The target was the 16S rRNA (guanine(966)-N(2))-methyltransferase RsmD from Desulfitibacter, with this sequence: MRIISGTAKGRRIFAPKGIKIRPTSDRVKEAIFNTIAPLVNKSDFLDLFAGTGNIGIEALSRGANKCTFVDQSPQAIKFIKTNLANLAFEDRSMIIKGEARKVADRLGDNYDIIFLDPPYGCDLVIPVLKNLNLLLKEAGIVVVETEHKIELPSHCDNFRLVKVSKYGDTQVGYYGF

The starting design was a 65-residue minibinder: DIVVEFFDGRGRLYRLDFRRRPGLSPRAARRRFRQAYRLLRRAMRSRDARLADRLARLALRVYRA

Predicted structure:
Amino acid sequence: MRIISGTAKGRRIFAPKGIKIRPTSDRVKEAIFNTIAPLVNKSDFLDLFAGTGNIGIEALSRGANKCTFVDQSPQAIKFIKTNLANLAFEDRSMIIKGEARKVADRLGDNYDIIFLDPPYGCDLVIPVLKNLNLLLKEAGIVVVETEHKIELPSHCDNFRLVKVSKYGDTQVGYYGF
Amino acid sequence: DIVVEFFDGRGRLYRLDFRRRPGLSPRAARRRFRQAYRLLRRAMRSRDARLADRLARLALRVYRA
């Protein structure tokens, strides 16, 4: 995986050996950031299923003010820390080991952009989305990456689905207020 | 359990374990974590190591009180 744009363009993001890299991973990341580009600079960004930090790190490279990385996997946390240190992004990063819904329920900040990419087959998209109402700033956006077959609701609480883009077996939904 | 890690303005790593205290309701745990988290946000911005240490210690005290 690599950083596509910003201050760390072309730098590598290290991942665990043997992780399957989906063919559209960098393609989907580029498409997401093309869509949210106007909001990224100086943004407060939340990466709720951070993995290796791929998405949140791209946001930092593109000028995000801060990124909070959440993952329950100790292995993911290790790679997030390693990648942030290699890129000197530590001072704009908060790293939280915890289950996404529990962390979202307890966070007291408001974010400009919230990204969620829960593990496929876990049915977590809708439950997590319902917990994000108090975390998103009024003009903010929630970005959902999930399986193409999942039906994204047009409304969820006060969120409205404003865009959906499809990329092979992956889709990306964009929610606002 | 929630574990928060961050780096202060000089790149020093802090690791704080916010274990649920027995007898603390979920609602009270949320309030205390929110208060603690705001102190950690201040510590993250600090270039003064003594202040960052004090804020991190205070965050744990607020959560555990």

The site centred on the target strand from Ser93 to Gly98, with the Lys81 helix to one side and the stretch from Lys102 to Asp109 to the other. The binder's first strand paired with that target strand, while its first helix ran from target Asp105 to Lys66. All structures and binding effects described here were computed, not measured. Each mutant was compared with the reference, the best design up to that point, beginning with the starting design.

## Phe33→Leu

Phe33, on the binder's first helix, rested against target Arg106. When Phe33→Leu was introduced, predicted binding weakened. Leucine still reached Arg106, but binder Ile2 no longer did. An aromatic ring probably suited arginine's flat, charged end better than a smaller aliphatic group.

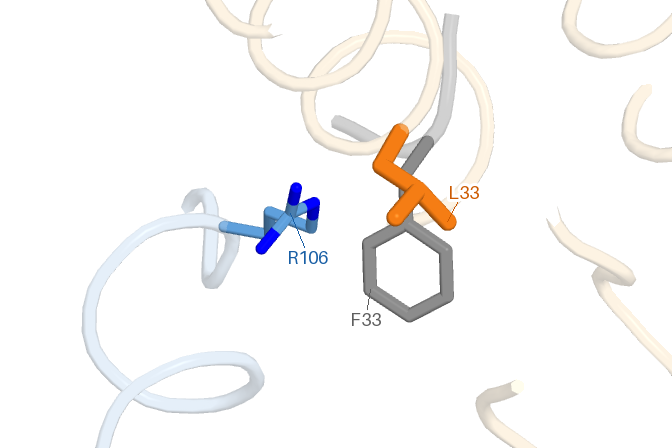
Phe33→Leu beside target Arg106, with the old side chain gray, the new one orange and target residues blue. These views use one predicted model apiece and draw its polar contacts as dashes; the description keeps to bonds found in a majority of the models.

## Val3→Ala/Leu40→Gln

Binder Val3 formed a backbone hydrogen bond with target Lys97, and Leu40, on the first helix, grazed target Met94. Benchmarked against the reference, this mutant ranked far lower for predicted binding, and no reliable pose emerged. Alanine favors strands less than valine does, and glutamine put a polar group in a hydrophobic position. Either could have been responsible.

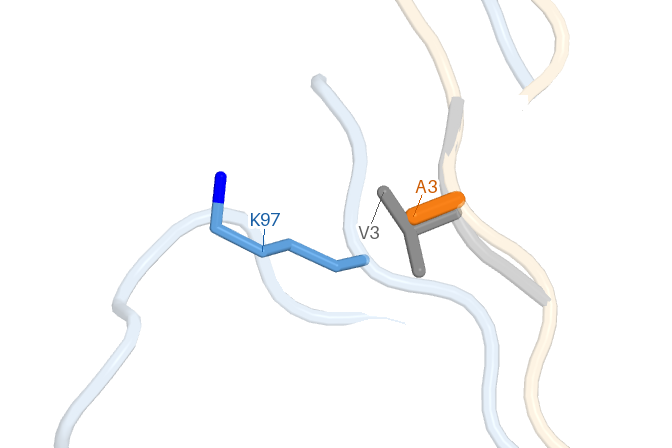
Val3→Ala with target Lys97.

## Glu5→Lys

On the binder's first strand, Glu5 formed a salt bridge with target Lys81 and a backbone hydrogen bond with target Ile95. Grafting Glu5→Lys onto the reference greatly loosened its predicted grip, leaving the binder's placement uncertain. The charge reversal probably turned attraction to Lys81 into repulsion, right beside the paired strands.

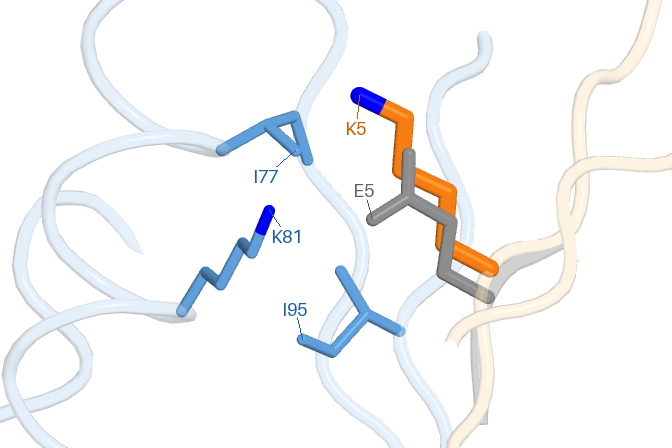
Glu5→Lys with target Ile77, Lys81 and Ile95.

## Arg45→Gln

Arg45, late in the binder's first helix, lay near the similarly charged Lys66 of the target. With Arg45→Gln in place, predicted binding stayed about level. Glutamine made no lasting contact, so the repulsion it removed had probably been minor. The reference was kept.

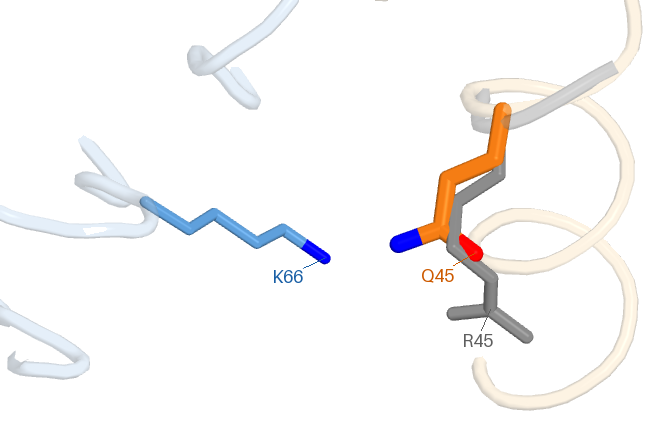
Arg45→Gln near target Lys66.

## Arg38→Asp/Met44→Val

On the binder's first helix, Arg38 brushed target Gly108, while Met44 lay against target Lys66, Arg92, Ser93 and Met94. When both mutations were introduced, predicted binding weakened sharply, and the complex could not be modelled with confidence. Valine may have been too short to replace methionine, though the new aspartate could also have been repelled by target Asp109.

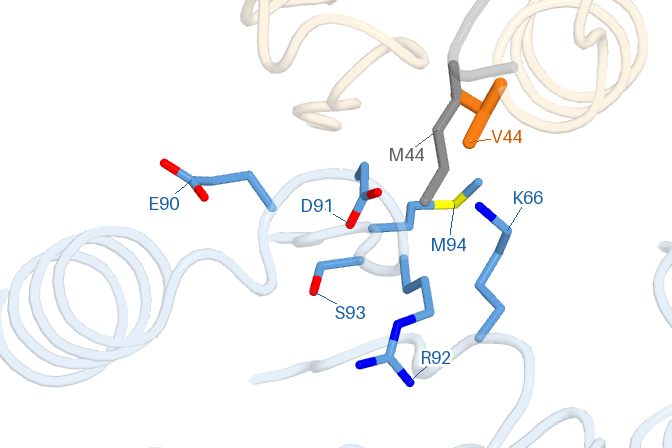
Met44→Val with target Lys66 and Glu90 through Met94.

## Phe33→Glu/Met44→Asn

This mutant changed the binder ring resting on target Arg106 and the methionine beside target Arg92 to Met94. It ranked far below the reference for predicted binding and had no dependable pose. Glutamate could in principle pair with arginine, but the loss of the ring, the shorter reach of asparagine, or both, apparently mattered more.

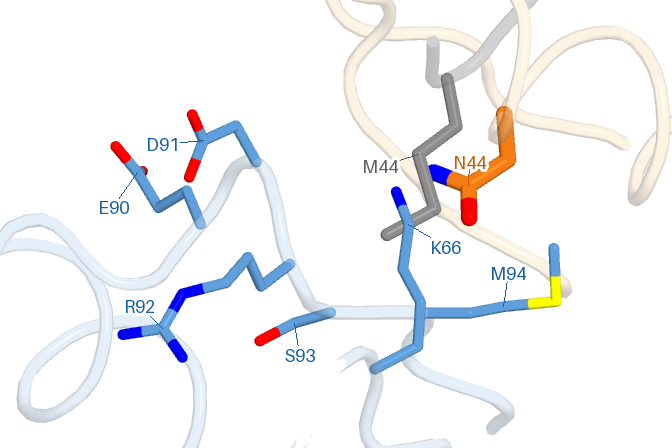
Met44→Asn with target Lys66 and Glu90 through Met94.

## Leu40→Trp/Met44→Ser

Binder Leu40 and Met44, a helical turn apart, both met target Met94, Leu40 only lightly. Grafting this pair of mutations onto the reference severely loosened its predicted grip, and no convincing pose was found. Tryptophan may have crowded the interface, or serine may have left a gap.

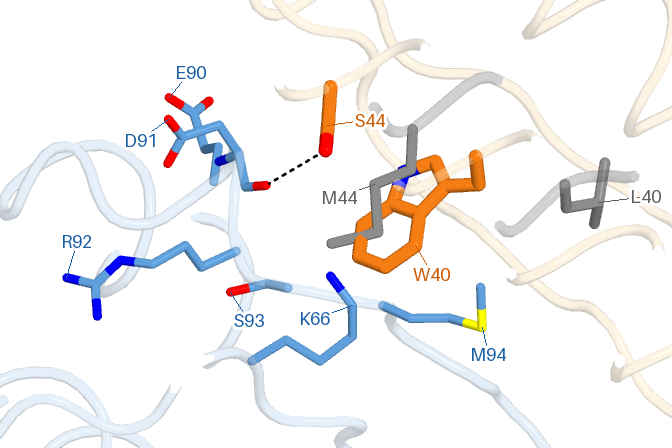
Leu40→Trp and Met44→Ser with target Lys66 and Glu90 through Met94.

## Val3→Glu/Arg30→Trp

Binder Val3 bonded to the backbone of target Lys97. Arg30, on the first helix, lay against target Asp105 and Arg106 and formed a salt bridge with the aspartate. With both mutations in place, predicted binding fell.

Glu3 kept the backbone bond and leaned on Lys97, while Trp30 met target Arg106 and Leu107. Binder Ile2 and Phe33 lost their packing against Arg106, as did Glu5 against Lys81. The missing Asp105 salt bridge was a plausible cause, although neither mutation was tested alone.

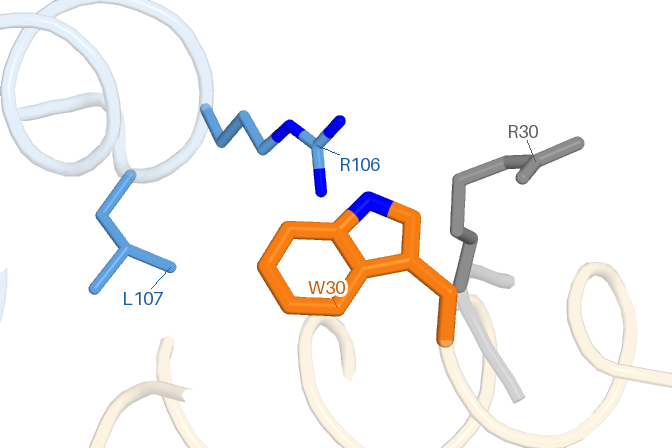
Arg30→Trp with target Arg106 and Leu107, the old binder laid onto the new pose.

## Tyr37→Arg/Arg38→Asn

Tyr37, midway along the binder's first helix, hydrogen-bonded to target Thr68 and covered Met94, Leu107 and Asp109. Its neighbor Arg38 only skimmed target Gly108. When the two mutations were introduced, predicted binding weakened.

Arg37 still met Met94 and gained a salt bridge with Asp109, but lost Thr68 and Leu107; Asn38 made no stable contact. Binder Phe6 and Met44 also lost some packing. The new charge pair probably could not replace a ring on this partly hydrophobic patch.

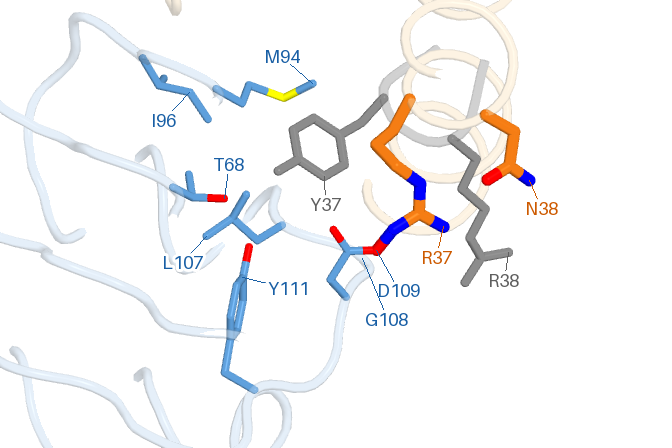
Tyr37→Arg and Arg38→Asn with target Thr68, Met94, Ile96, Leu107, Gly108, Asp109 and Tyr111.

## Val3→Thr

Binder Val3 held target Lys97 through its backbone. Benchmarked against the reference, Val3→Thr ranked about equally for predicted binding. Threonine, similarly branched and well suited to strands, preserved the hydrogen bond, which was probably what this position chiefly supplied. The starting design remained the reference.

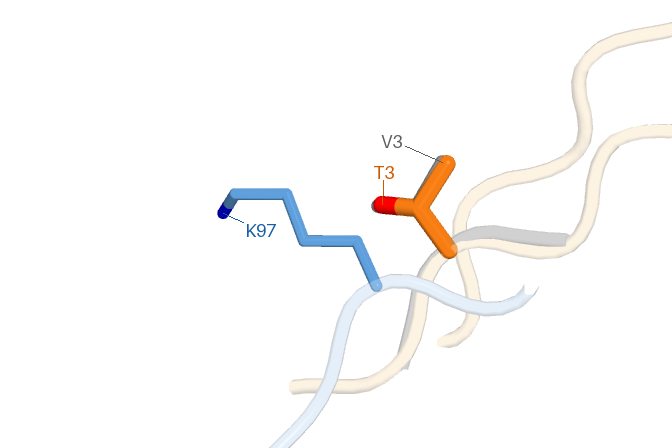
Val3→Thr with target Lys97.

## Leu13→His/Pro26→Arg

Neither Leu13, on the binder's second strand, nor Pro26, at the start of its first helix, had a persistent target contact. Grafting these mutations onto the reference greatly improved its predicted grip, and the mutant became the new reference.

His13 remained uninvolved, but Arg26 formed a salt bridge with target Asp105, already the partner of binder Arg30 a turn away. This added charge pair was the likelier source of the gain, although an indirect effect of His13 could not be excluded.

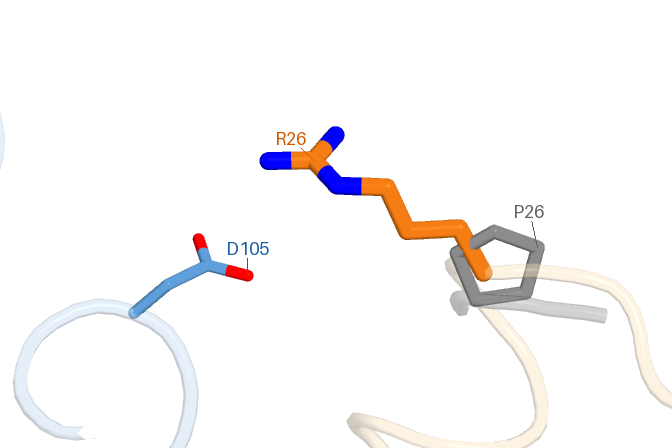
Pro26→Arg with target Asp105.

## Met44→Lys

In the new reference, binder Met44 lay against target Lys66, Arg92 and Ser93. With Met44→Lys in place, predicted binding rose, and the mutation was carried forward.

Lys44 hydrogen-bonded to the backbone of target Glu90, Asp91 and Ser93. Lysine probably preserved methionine's long reach while adding an ammonium group that suited the carbonyl oxygens there. Valine, asparagine and serine would all have fallen short, consistent with their poor predictions, though each had been accompanied by another mutation.

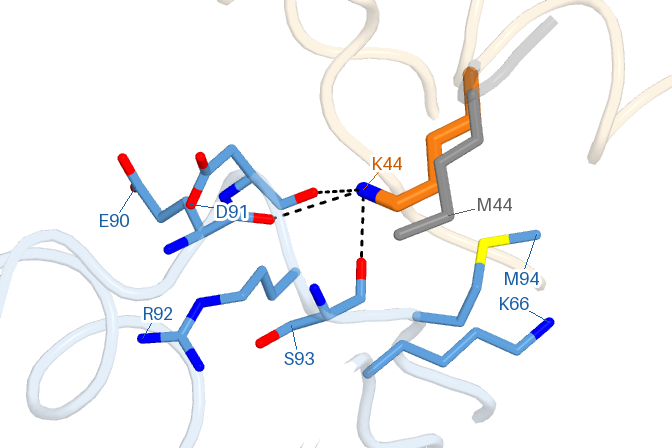
Met44→Lys with target Lys66 and Glu90 through Met94.

## Arg20→Asp/Arg41→Lys

Arg20, in a binder loop, had no regular partner on the target. Arg41, on the first helix, formed a salt bridge with target Asp109 but sat near the positive Lys66. When both mutations were introduced, predicted binding improved, and this mutant became the reference.

Asp20 formed salt bridges with target Lys102 and Arg106, and Lys41 kept the Asp109 bridge without the close approach to Lys66. Arg106 also gained packing from binder Ile2 and a hydrogen bond from Tyr63, while binder Tyr37 came away from Asp109. Better charge matching at either position could have explained the gain.

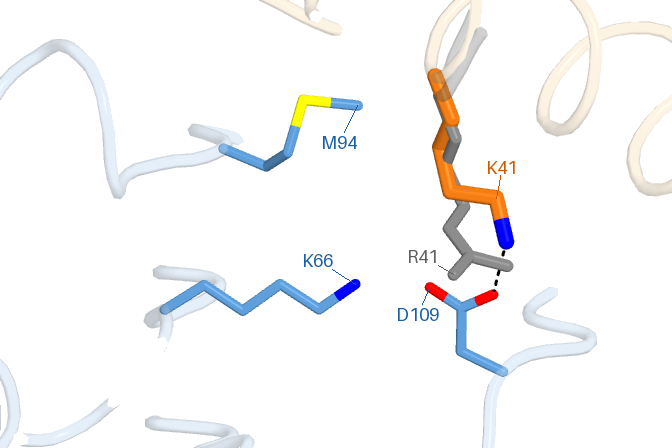
Arg41→Lys with target Lys66, Met94 and Asp109.

## Val3→Ile

Binder Val3 still paired with the backbone of target Lys97. Benchmarked against the reference, Val3→Ile ranked about the same for predicted binding and was not adopted. Isoleucine kept the bond and added packing against Lys97, while binder Arg34 lost a hydrogen bond to the target's Asp105 backbone. The extra bulk seemed to offer little.

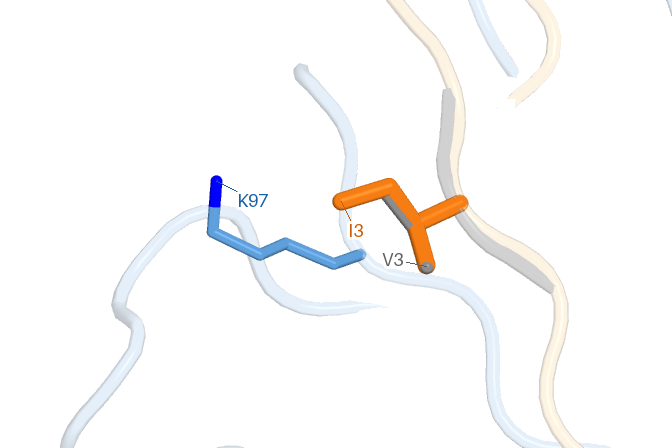
Val3→Ile with target Lys97.

## Asp1→Glu/Phe7→Lys

The binder's terminal Asp1 hovered by target Lys97, Gly98 and Lys102, and Phe7, on the first strand, rested on target Glu90. Grafting on both mutations left the predicted grip essentially unchanged, so the reference stood. Glu1 remained peripheral, while Lys7 added a salt bridge with Glu90. Exposure to water may have made that bridge worth little.

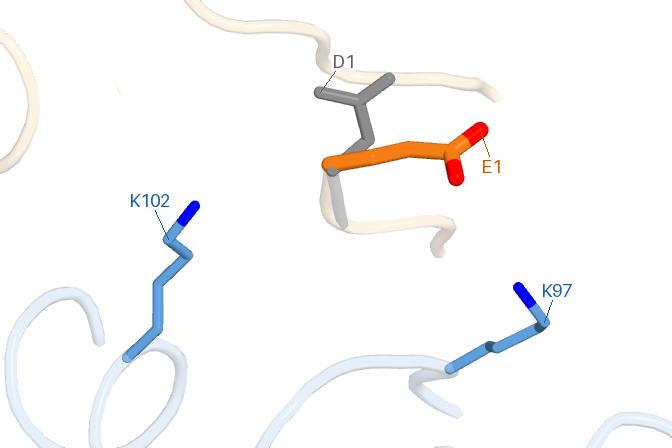
Asp1→Glu with target Lys97 and Lys102.

## Val3→Ile/Ala29→Val

Binder Val3 bonded to target Lys97, and Ala29, on the first helix, just reached target Arg106. With these mutations in place, predicted binding stayed about level, and neither was kept. Ile3 added packing on Lys97 and Val29 on Arg106, but binder Tyr63 lost its hydrogen bond to that arginine. The changes may have offset each other.

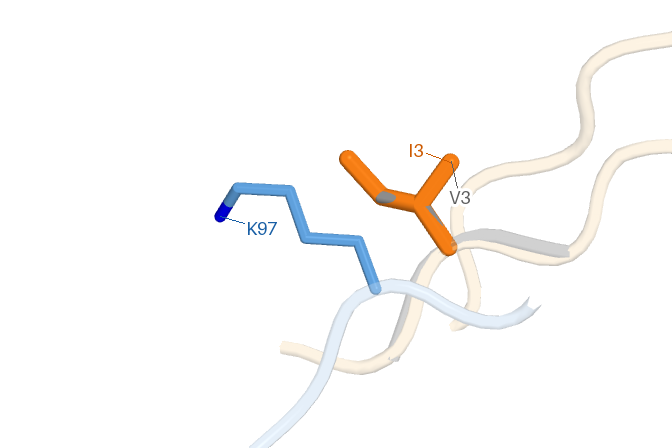
Val3→Ile, from the mutant also carrying Ala29→Val, with target Lys97.

## Val3→Ile/Phe7→Lys

On the binder's first strand, Val3 met target Lys97 and Phe7 met target Glu90. When both mutations were introduced, predicted binding was essentially unchanged, as was the reference. Ile3 leaned on Lys97, and Lys7 again bridged to Glu90. Since Val3→Ile alone had been neutral, Phe7→Lys appeared neutral too.

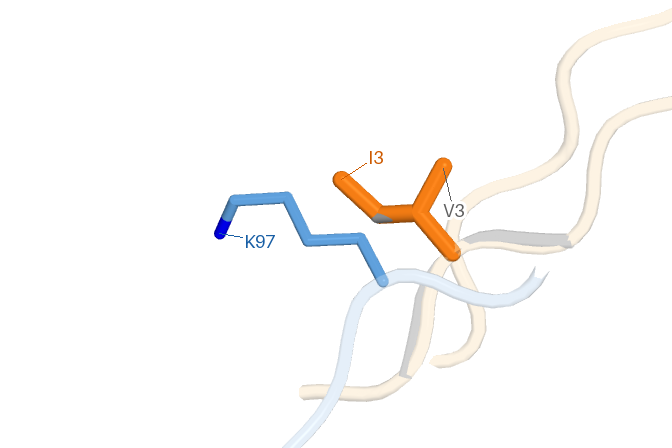
Val3→Ile, from the mutant also carrying Phe7→Lys, with target Lys97.

## Val3→Ile/Arg47→Gly

Binder Val3 paired with target Lys97, whereas Arg47, in a loop, had no consistent target contact. Benchmarked against the reference, this mutant ranked about equally for predicted binding and did not replace it. Ile3 behaved as before, and Gly47 likewise found no partner, suggesting that this loop position mattered little to recognition.

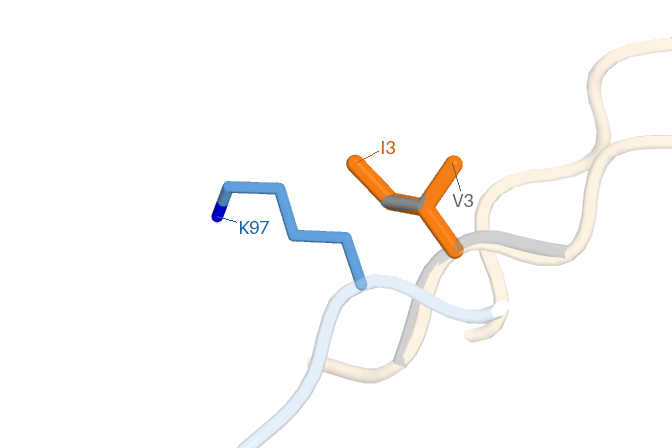
Val3→Ile, from the mutant also carrying Arg47→Gly, with target Lys97.

## The resulting design

The best design carried Leu13→His/Arg20→Asp/Pro26→Arg/Arg41→Lys/Met44→Lys. It had a confidently modelled interface and ranked far above the starting design for predicted binding.

Its sequence was: DIVVEFFDGRGRHYRLDFRDRPGLSRRAARRRFRQAYRLLKRAKRSRDARLADRLARLALRVYRA

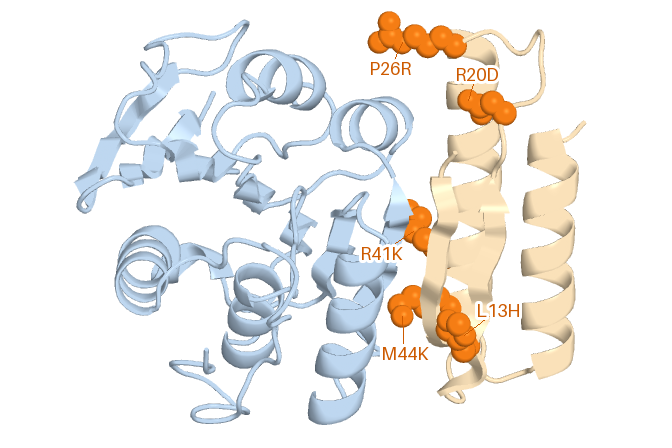
The whole final complex, with the target pale blue, the binder pale orange and side chains that differ from the start as orange spheres.

## What the target favored

The predictions favored a binder strand paired, through positions 3 and 5, with the backbone of target Lys97 and Ile95. Valine, threonine and isoleucine all served at position 3, while position 5 favored glutamate opposite target Lys81. Hydrophobic Ile2 and Phe6 flanked the pairing, and aromatic rings were preferred at 33, against target Arg106, and apparently at 37, over target Met94 and Leu107.

Around this core, the best predictions came with matched charges: an acid at binder position 20 for target Lys102 and Arg106, arginines at 26 and 30 for Asp105, and a base at 41 for Asp109. Position 44 favored a long side chain, best of those tried a lysine reaching the target backbone at Glu90, Asp91 and Ser93.

The predictions argued most directly against a positive charge at binder position 5 and against trading the ring at 33 for leucine. Short side chains at 44, glutamine or tryptophan at 40, and tryptophan at 30 were also suspect, though seen only in double mutants. Extra packing at 3 or 29, a salt bridge at 7, and changes at 1, 45 or 47 brought no predicted benefit.